# Editing a nanobody against bacterial archease

Target, archease from bacteria: MKRNYEIINHTADLGLRVFGETREELFANAAAAMFAQITDLEQIRPHLHRSLEVEAPDREELLVRFLSELLYLFTSGALLPGKFKIKRMDDRYLEAEVWGEKFSASLPQLKTEIKAVTYHNLKIDHDETGWKAEVIFDV

Starting nanobody (VHH), numbered sequentially along the chain: EVQLVESGGGLVQAGGSLRLSCAASGSISSIFVMGWYRQAPGKQRVVVASIFGLGGIYYSNSVKGRFTISRDNAKNTVYLQMNSLKPEDTAVYYCWLVSGGYKQYWGQGTQVTVSS

Predicted complex (target, then binder):
Amino acid sequence: MKRNYEIINHTADLGLRVFGETREELFANAAAAMFAQITDLEQIRPHLHRSLEVEAPDREELLVRFLSELLYLFTSGALLPGKFKIKRMDDRYLEAEVWGEKFSASLPQLKTEIKAVTYHNLKIDHDETGWKAEVIFDV
Amino acid sequence: EVQLVESGGGLVQAGGSLRLSCAASGSISSIFVMGWYRQAPGKQRVVVASIFGLGGIYYSNSVKGRFTISRDNAKNTVYLQMNSLKPEDTAVYYCWLVSGGYKQYWGQGTQVTVSS
């Protein structure tokens, strides 16, 4: 069975190891994995759409900034994201499309509160088997 | 435990105004969102307005331009100023709060009745 992520830590913080065949897939899968901890993504309908652009000095910080922007969309009330697509990117820049819906009491029960995306032990690796990243979240 | 205490409901003529208040008390670690839902007889409870801890505000289309949500962070209190009231605004209005850890709380509801 092909997995897009796995949980690597069950302590006071939350760690995820994320996989992708491409850098674009890795970033999209990281976004999906983060929100899968917050809610049941399969129940989120693509009623609203947002585009976003993110810049950073390297790909590790780009991932942190990308995930942090997505978390902010949710915590500011703009939408509850459920689907993610990277339109184009390099190691310092990305454009993404995000779909979801307005959060309400009738939507799926929220699960784990993620307070922040951290740089702790952050690494992105690429080899012949593909891309992987380990991300630690403050919960 | 968090308790929500609503006030300000009542009977009002169409075109009139009411102001609802909801004070949150108890052990509140943080506030993710507060807001108002309403339920008319025989219908589902639906969102009226929400105000997020970071300041985002949402209104349903049916009340946009007529209702204003606001809050007093020092008192953990949310308000709903309801202007230009219509008979279709008649409902039980419920205060809603989601705290840190995504725990949800509801008030007991306050009746708003708008006569024609």
């Amino acid at each position: 069975m092909k997995r897009n992520y796995e949980i690597i830590n069950h302590t006071a913080d939350l760690g995820l190891r994320v996989f992708g065949e491409t850098r674009e897939e890795l970033f999209a899968n990281a976004a999906a994995a983060m929100f899968a901890q917050i809610t049941d993504l399969e129940q989120i309908r693509p009623h609203l759409h947002r585009s976003l652009e993110v810049e950073a000095p390297d790909r590790e910080e780009l991932l942190v900034r990308f995930l942090s922007e997505l978390l902010y969309l949710f915590t500011s009330g703009a939408l509850l994201p459920g689907k993610f697509k990277i339109k184009r990117m390099d190691d310092r820049y990305l454009e993404a499309e995000v779909w979801g819906e307005k959060f309400s009491a009738s939507l799926p029960q929220l699960k784990t509160e993620i307070k922040a995306v951290t740089y702790h032990n952050l690494k992105i690796d690429h080899d012949e088997t593909g891309w992987k990243a380990e991300v630690i979240f403050d919960v | 435990e968090v308790q929500l205490v609503e006030s300000g409901g009542g009977l009002v003529q169409a075109g009139g105004s009411l102001r609802l208040s909801c004070a949150a008390s108890g052990s509140i670690s943080s506030i993710f969102v507060m807001g108002w839902y309403r339920q008319a007889p025989g219908k589902q409870r639906v969102v009226v307005a929400s105000i997020f801890g970071l300041g985002g505000i949402y209104y349903s289309n049916s009340v946009k331009g007529r209702f204003t949500i606001s809050r007093d962070n020092a008192k953990n209190t949310v308000y709903l100023q309801m202007n230009s009231l219509k008979p279709e605004d008649t409902a039980v209005y419920y205060c809603w709060l989601v705290s840190g850890g995504y725990k949800q709380y509801w008030g007991q509801g306050t009746q708003v009745t708008v006569s024609s």

All structures and effects on binding described here are computed predictions, not measurements.

## G56S

Predicted affinity for the target decreases after G56S, relative to the starting design. The binder's G56, in CDR2, only grazes target S76. Serine also brushes target G77 and A78 but forms nothing firm, and these faint contacts do not explain the loss. The starting design remains the current lead.

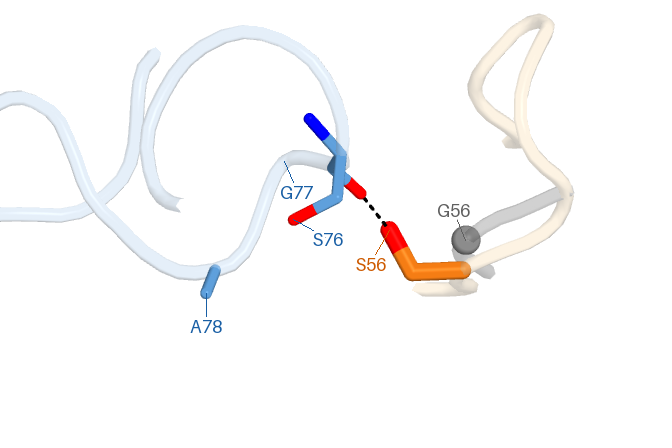
G56S near target S76, G77 and A78, with the old residue in gray, the new side chain in orange and target residues in blue. These views use one predicted model apiece and draw its polar contacts as dashes; a bond that most other predictions lack is treated as absent in the text.

## Y102R

The Y102R change is predicted to hurt binding badly. The binder's Y102, in CDR3, rests against target I38, F74, L110, T112 and E113, whereas the arginine mutant cannot be placed reliably on the target. Although E113 is acidic, much of this patch is hydrophobic and probably suits a ring better than a flexible, charged chain.

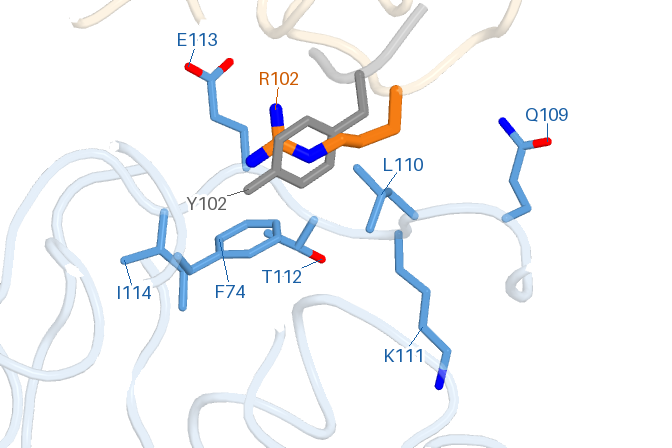
Y102R with target F74 and Q109 through I114.

## Y102N

Modelled binding drops steeply with Y102N, and no dependable arrangement of the complex emerges. Asparagine is uncharged, but it is short and polar, so it probably cannot cover target I38, F74 and L110 as tyrosine does.

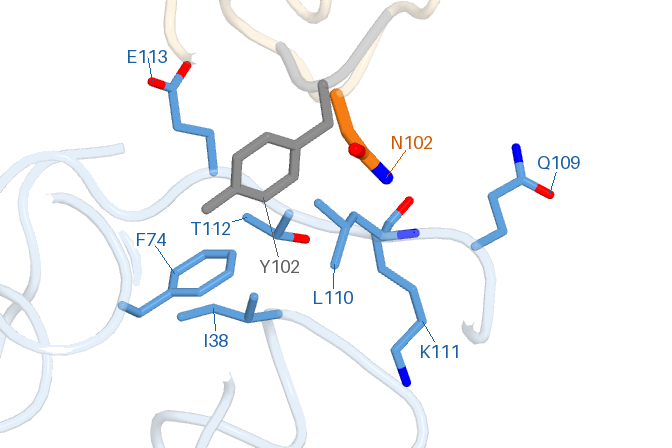
Y102N, laid onto the earlier design's pose, with target I38, F74 and Q109 through E113.

## F32Y

The predicted interface with F32Y is far worse than that of the current lead. The binder's F32, in CDR1, nestles against target F74, T75 and F103. Tyrosine adds only a hydroxyl, yet the binder's position becomes uncertain. This largely aromatic site may offer that group neither room nor a hydrogen-bond partner.

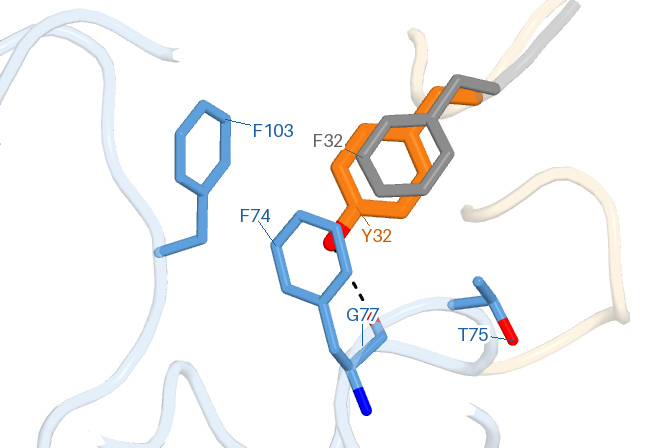
F32Y with target F74, T75, G77 and F103.

## F52L

The F52L mutant is expected to bind much less tightly than the current lead. The binder's F52, in CDR2, lies against target S76, G77 and F103; with leucine, the complex has no trustworthy geometry. Leucine is also hydrophobic, which suggests that the ring's size and flat face matter here.

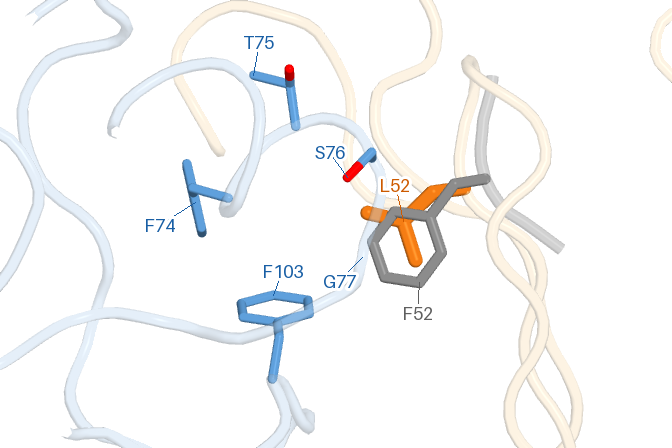
F52L with target F74 through G77 and F103.

## F32K

If the binder acquires F32K, the complex is predicted to be far less stable, and no clear binding mode is found. Lysine replaces the ring beside target F74 and F103 with a charged group that is probably costly to remove from water.

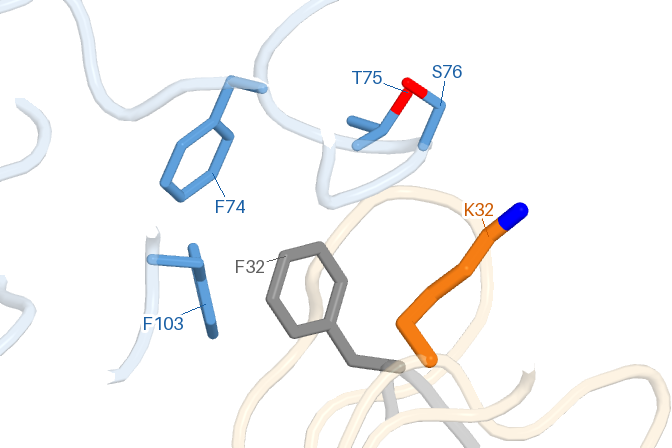
F32K with target F74, T75, S76 and F103.

## G101N

Computed affinity decreases following G101N. The binder's G101, in CDR3, hydrogen-bonds through its backbone to target E113. Asparagine loses that bond and only skims target K111 and E113. Glycine allows backbone angles that most residues find difficult, and the loop may need this freedom to make the bond.

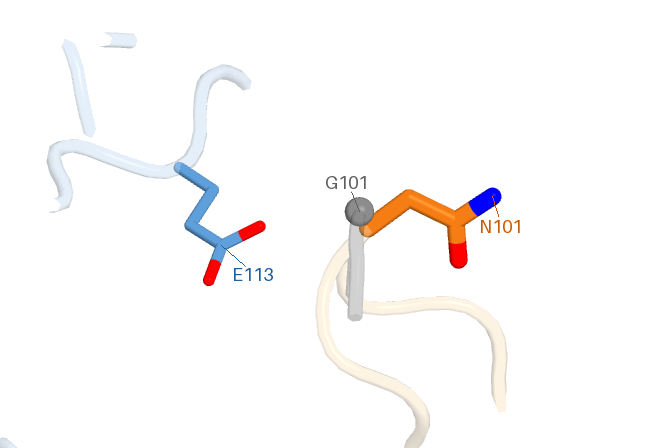
G101N beside target E113.

## G56V

The G56V change hurts predicted binding. Valine turns a glancing contact with target S76 into real packing, but the binder's nearby L54 loses its contact with target T75. Since serine also does worse here, CDR2 may fit best with no side chain at this position.

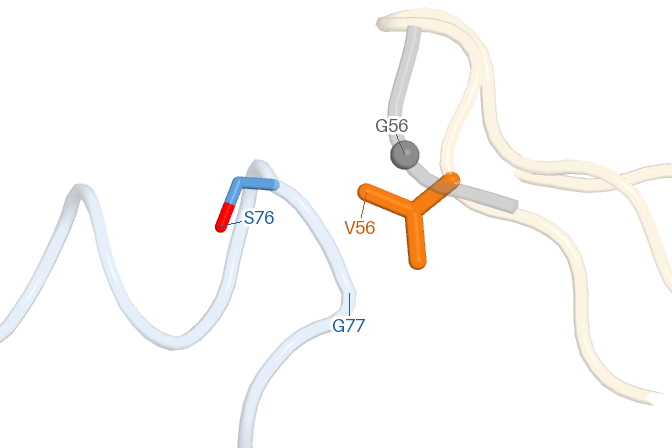
G56V with target S76 and G77.

## Y58N

Modelled binding rises with Y58N. The binder's Y58, in CDR2, simply leans on target K102. Asparagine keeps that packing and adds hydrogen bonds to K102 and the backbone of target G77. Its short amide, which can both donate and accept such bonds, seems well matched to this polar spot. This mutant becomes the current lead.

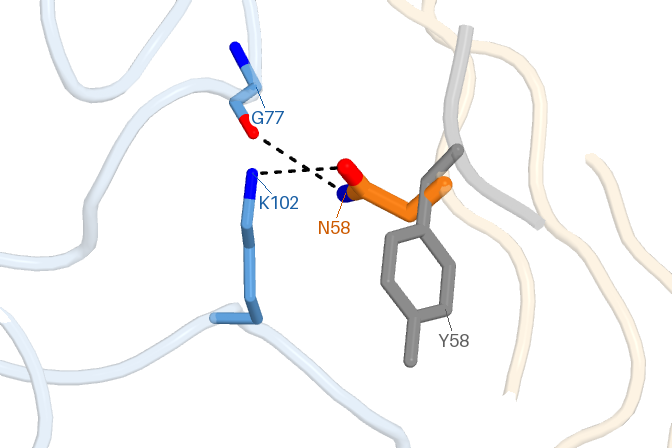
Y58N with target G77 and K102.

## Y102S

With Y102S, the predicted interface is much poorer than that of the current lead, and the binder's placement is again in doubt. Serine retains a hydroxyl but lacks the ring that covers target I38, F74 and L110, so a hydroxyl alone appears insufficient.

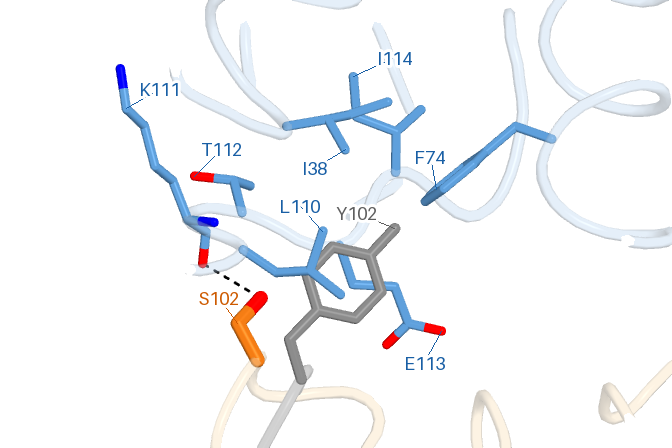
Y102S with target I38, F74 and L110 through I114.

## Q104Y

The Q104Y mutant is expected to bind more tightly than the current lead. The binder's Q104, in CDR3, hardly reaches target A105. Tyrosine settles against target Q109 and hydrogen-bonds to the backbone of target L110, while the binder's Y102 gains a backbone hydrogen bond to Q109. The edit may therefore steady a whole stretch of CDR3. It joins Y58N in the current lead.

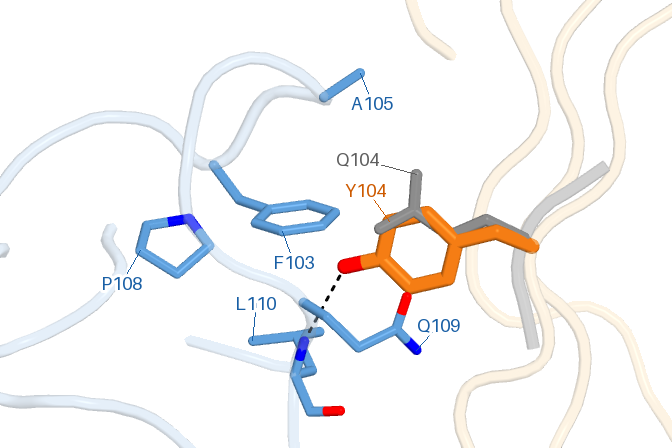
Q104Y with target F103, A105 and P108 through L110.

## Y104I

Should the binder take on Y104I, the modelled complex is far less stable. Isoleucine gives up tyrosine's hold on target Q109 and L110 and makes no lasting contact of its own. The binder's W96 also loses its packing with target S104, and its Y102 loses the bond to Q109. A short, branched chain probably cannot reach across to this target loop.

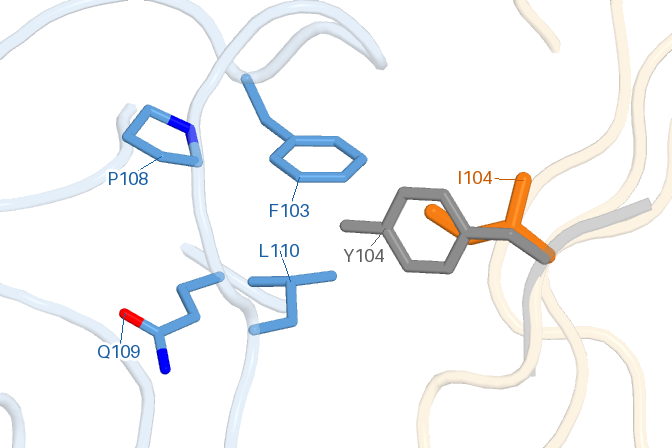
Y104I with target F103 and P108 through L110.

## Y102W

Predicted affinity falls sharply after Y102W. In the current lead, the binder's Y102 contacts target I38, L110, T112 and E113 and bonds to Q109. Tryptophan lies against target F74, L110, K111 and E113 and bonds to the T112 backbone, but loses I38 and Q109. The larger ring apparently sits differently, so being aromatic is not enough.

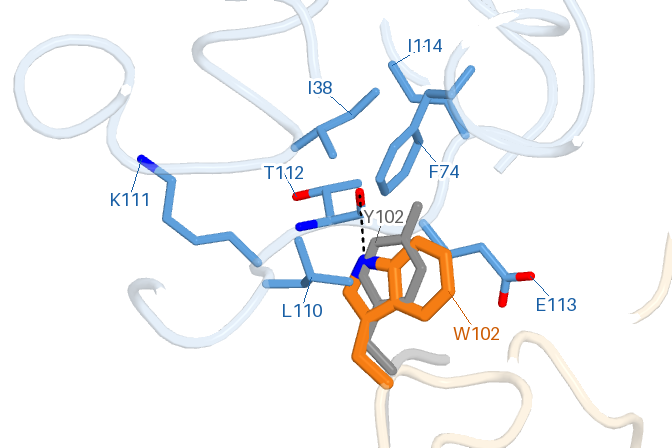
Y102W with target I38, F74 and L110 through I114.

## Y102T

The Y102T change is computed to hurt binding severely, leaving no convincing placement of the binder. Threonine has a methyl group that serine lacks, but it is probably still too small to span target I38 and L110.

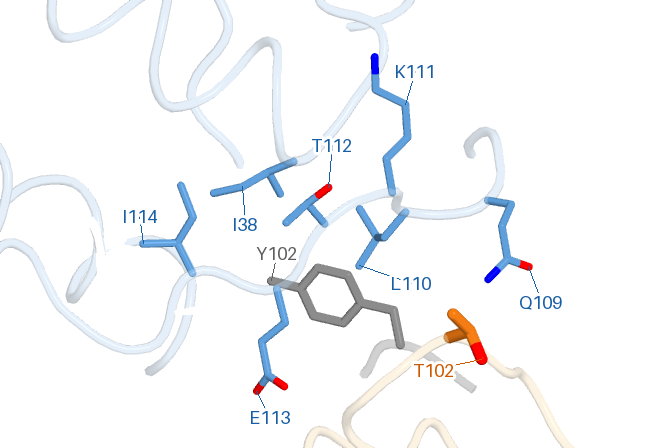
Y102T, laid onto the earlier design's pose, with target I38 and Q109 through I114.

## F32I

Expected binding drops greatly given F32I. Isoleucine loses the packing against target F74, T75 and F103, making only a faint contact with target E113. Together with the tyrosine and lysine results, this suggests that the site needs both the shape and the nonpolar character of phenylalanine.

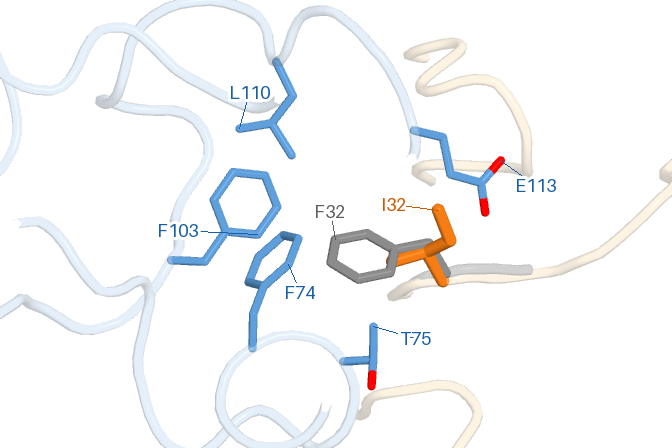
F32I with target F74, T75, F103, L110 and E113.

## Y104F

The modelled interface for Y104F is far worse than that of the current lead. The ring still packs, now against target F103 and L110, but the hydrogen bond to the L110 backbone disappears. The binder's Y102 loses its bond to target Q109, and framework Y37 lets go of target A105. New packing between binder V47 and target S104 does not compensate. Tyrosine's hydroxyl probably helps align the wider interface.

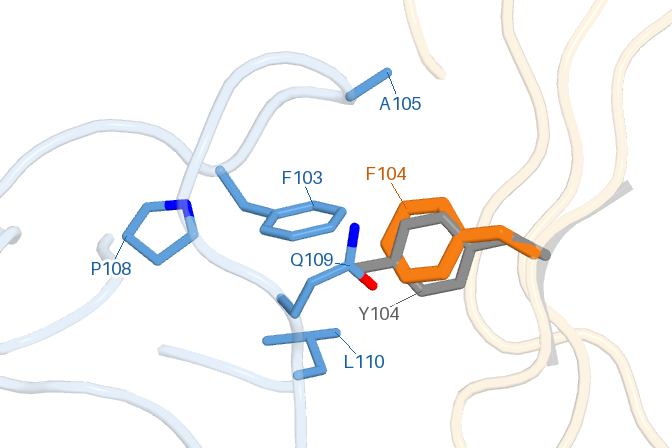
Y104F with target F103, A105 and P108 through L110.

## S99T

The S99T mutant is predicted to bind more tightly than the current lead, and it takes over that role. Neither serine nor threonine at this CDR3 position makes a persistent contact with the target, so contacts do not explain the gain. Threonine's branched side chain might restrict the loop's shape, but that is conjecture.

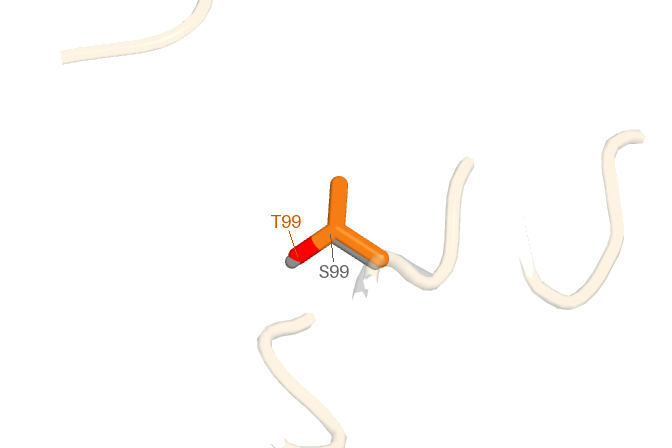
S99T, with no target residue close enough to be drawn.

## The resulting design

The best design carries Y58N, Q104Y and S99T. It is predicted to bind far better than the starting nanobody, and its interface is modelled with confidence.

Final sequence: EVQLVESGGGLVQAGGSLRLSCAASGSISSIFVMGWYRQAPGKQRVVVASIFGLGGINYSNSVKGRFTISRDNAKNTVYLQMNSLKPEDTAVYYCWLVTGGYKYYWGQGTQVTVSS

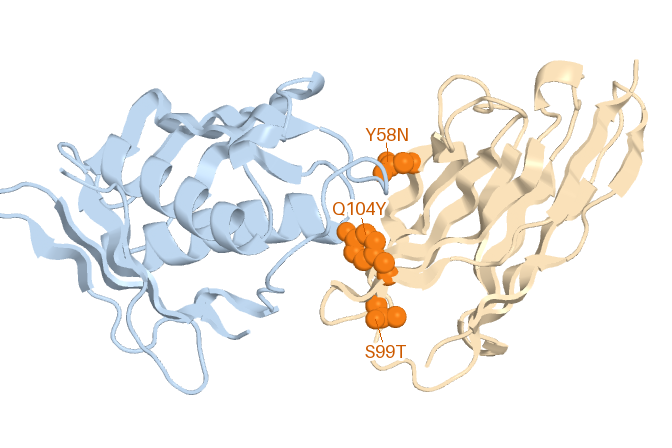
The whole final complex, with the target in pale blue, the binder in pale orange and the side chains changed by Y58N, Q104Y and S99T as orange spheres.

## What this target wants from a binder

The predictions favor particular aromatic side chains on the binder: phenylalanine at 32 against target F74, T75 and F103, phenylalanine at 52 against target S76, G77 and F103, and tyrosine at 102 against target I38 and L110 through E113. The binder's L54, W96, Y37 and W106 add packing around target Y72 to S76 and F103 to A105, though no edit tests them.

They also favor side chains that hydrogen-bond to the target's backbone, namely asparagine at binder position 58 for target G77 and tyrosine at 104 for target L110. Threonine is preferred to serine at 99 despite having no steady target contact.

The predictions argue against replacing the binder's glycines at 56 and 101, and against trading the tested rings at 32, 52, 102 and 104 for charged, small or aliphatic side chains. Even swaps between aromatics deserve caution, since adding a hydroxyl at 32, removing one at 104 and enlarging the ring at 102 each carry a large predicted cost.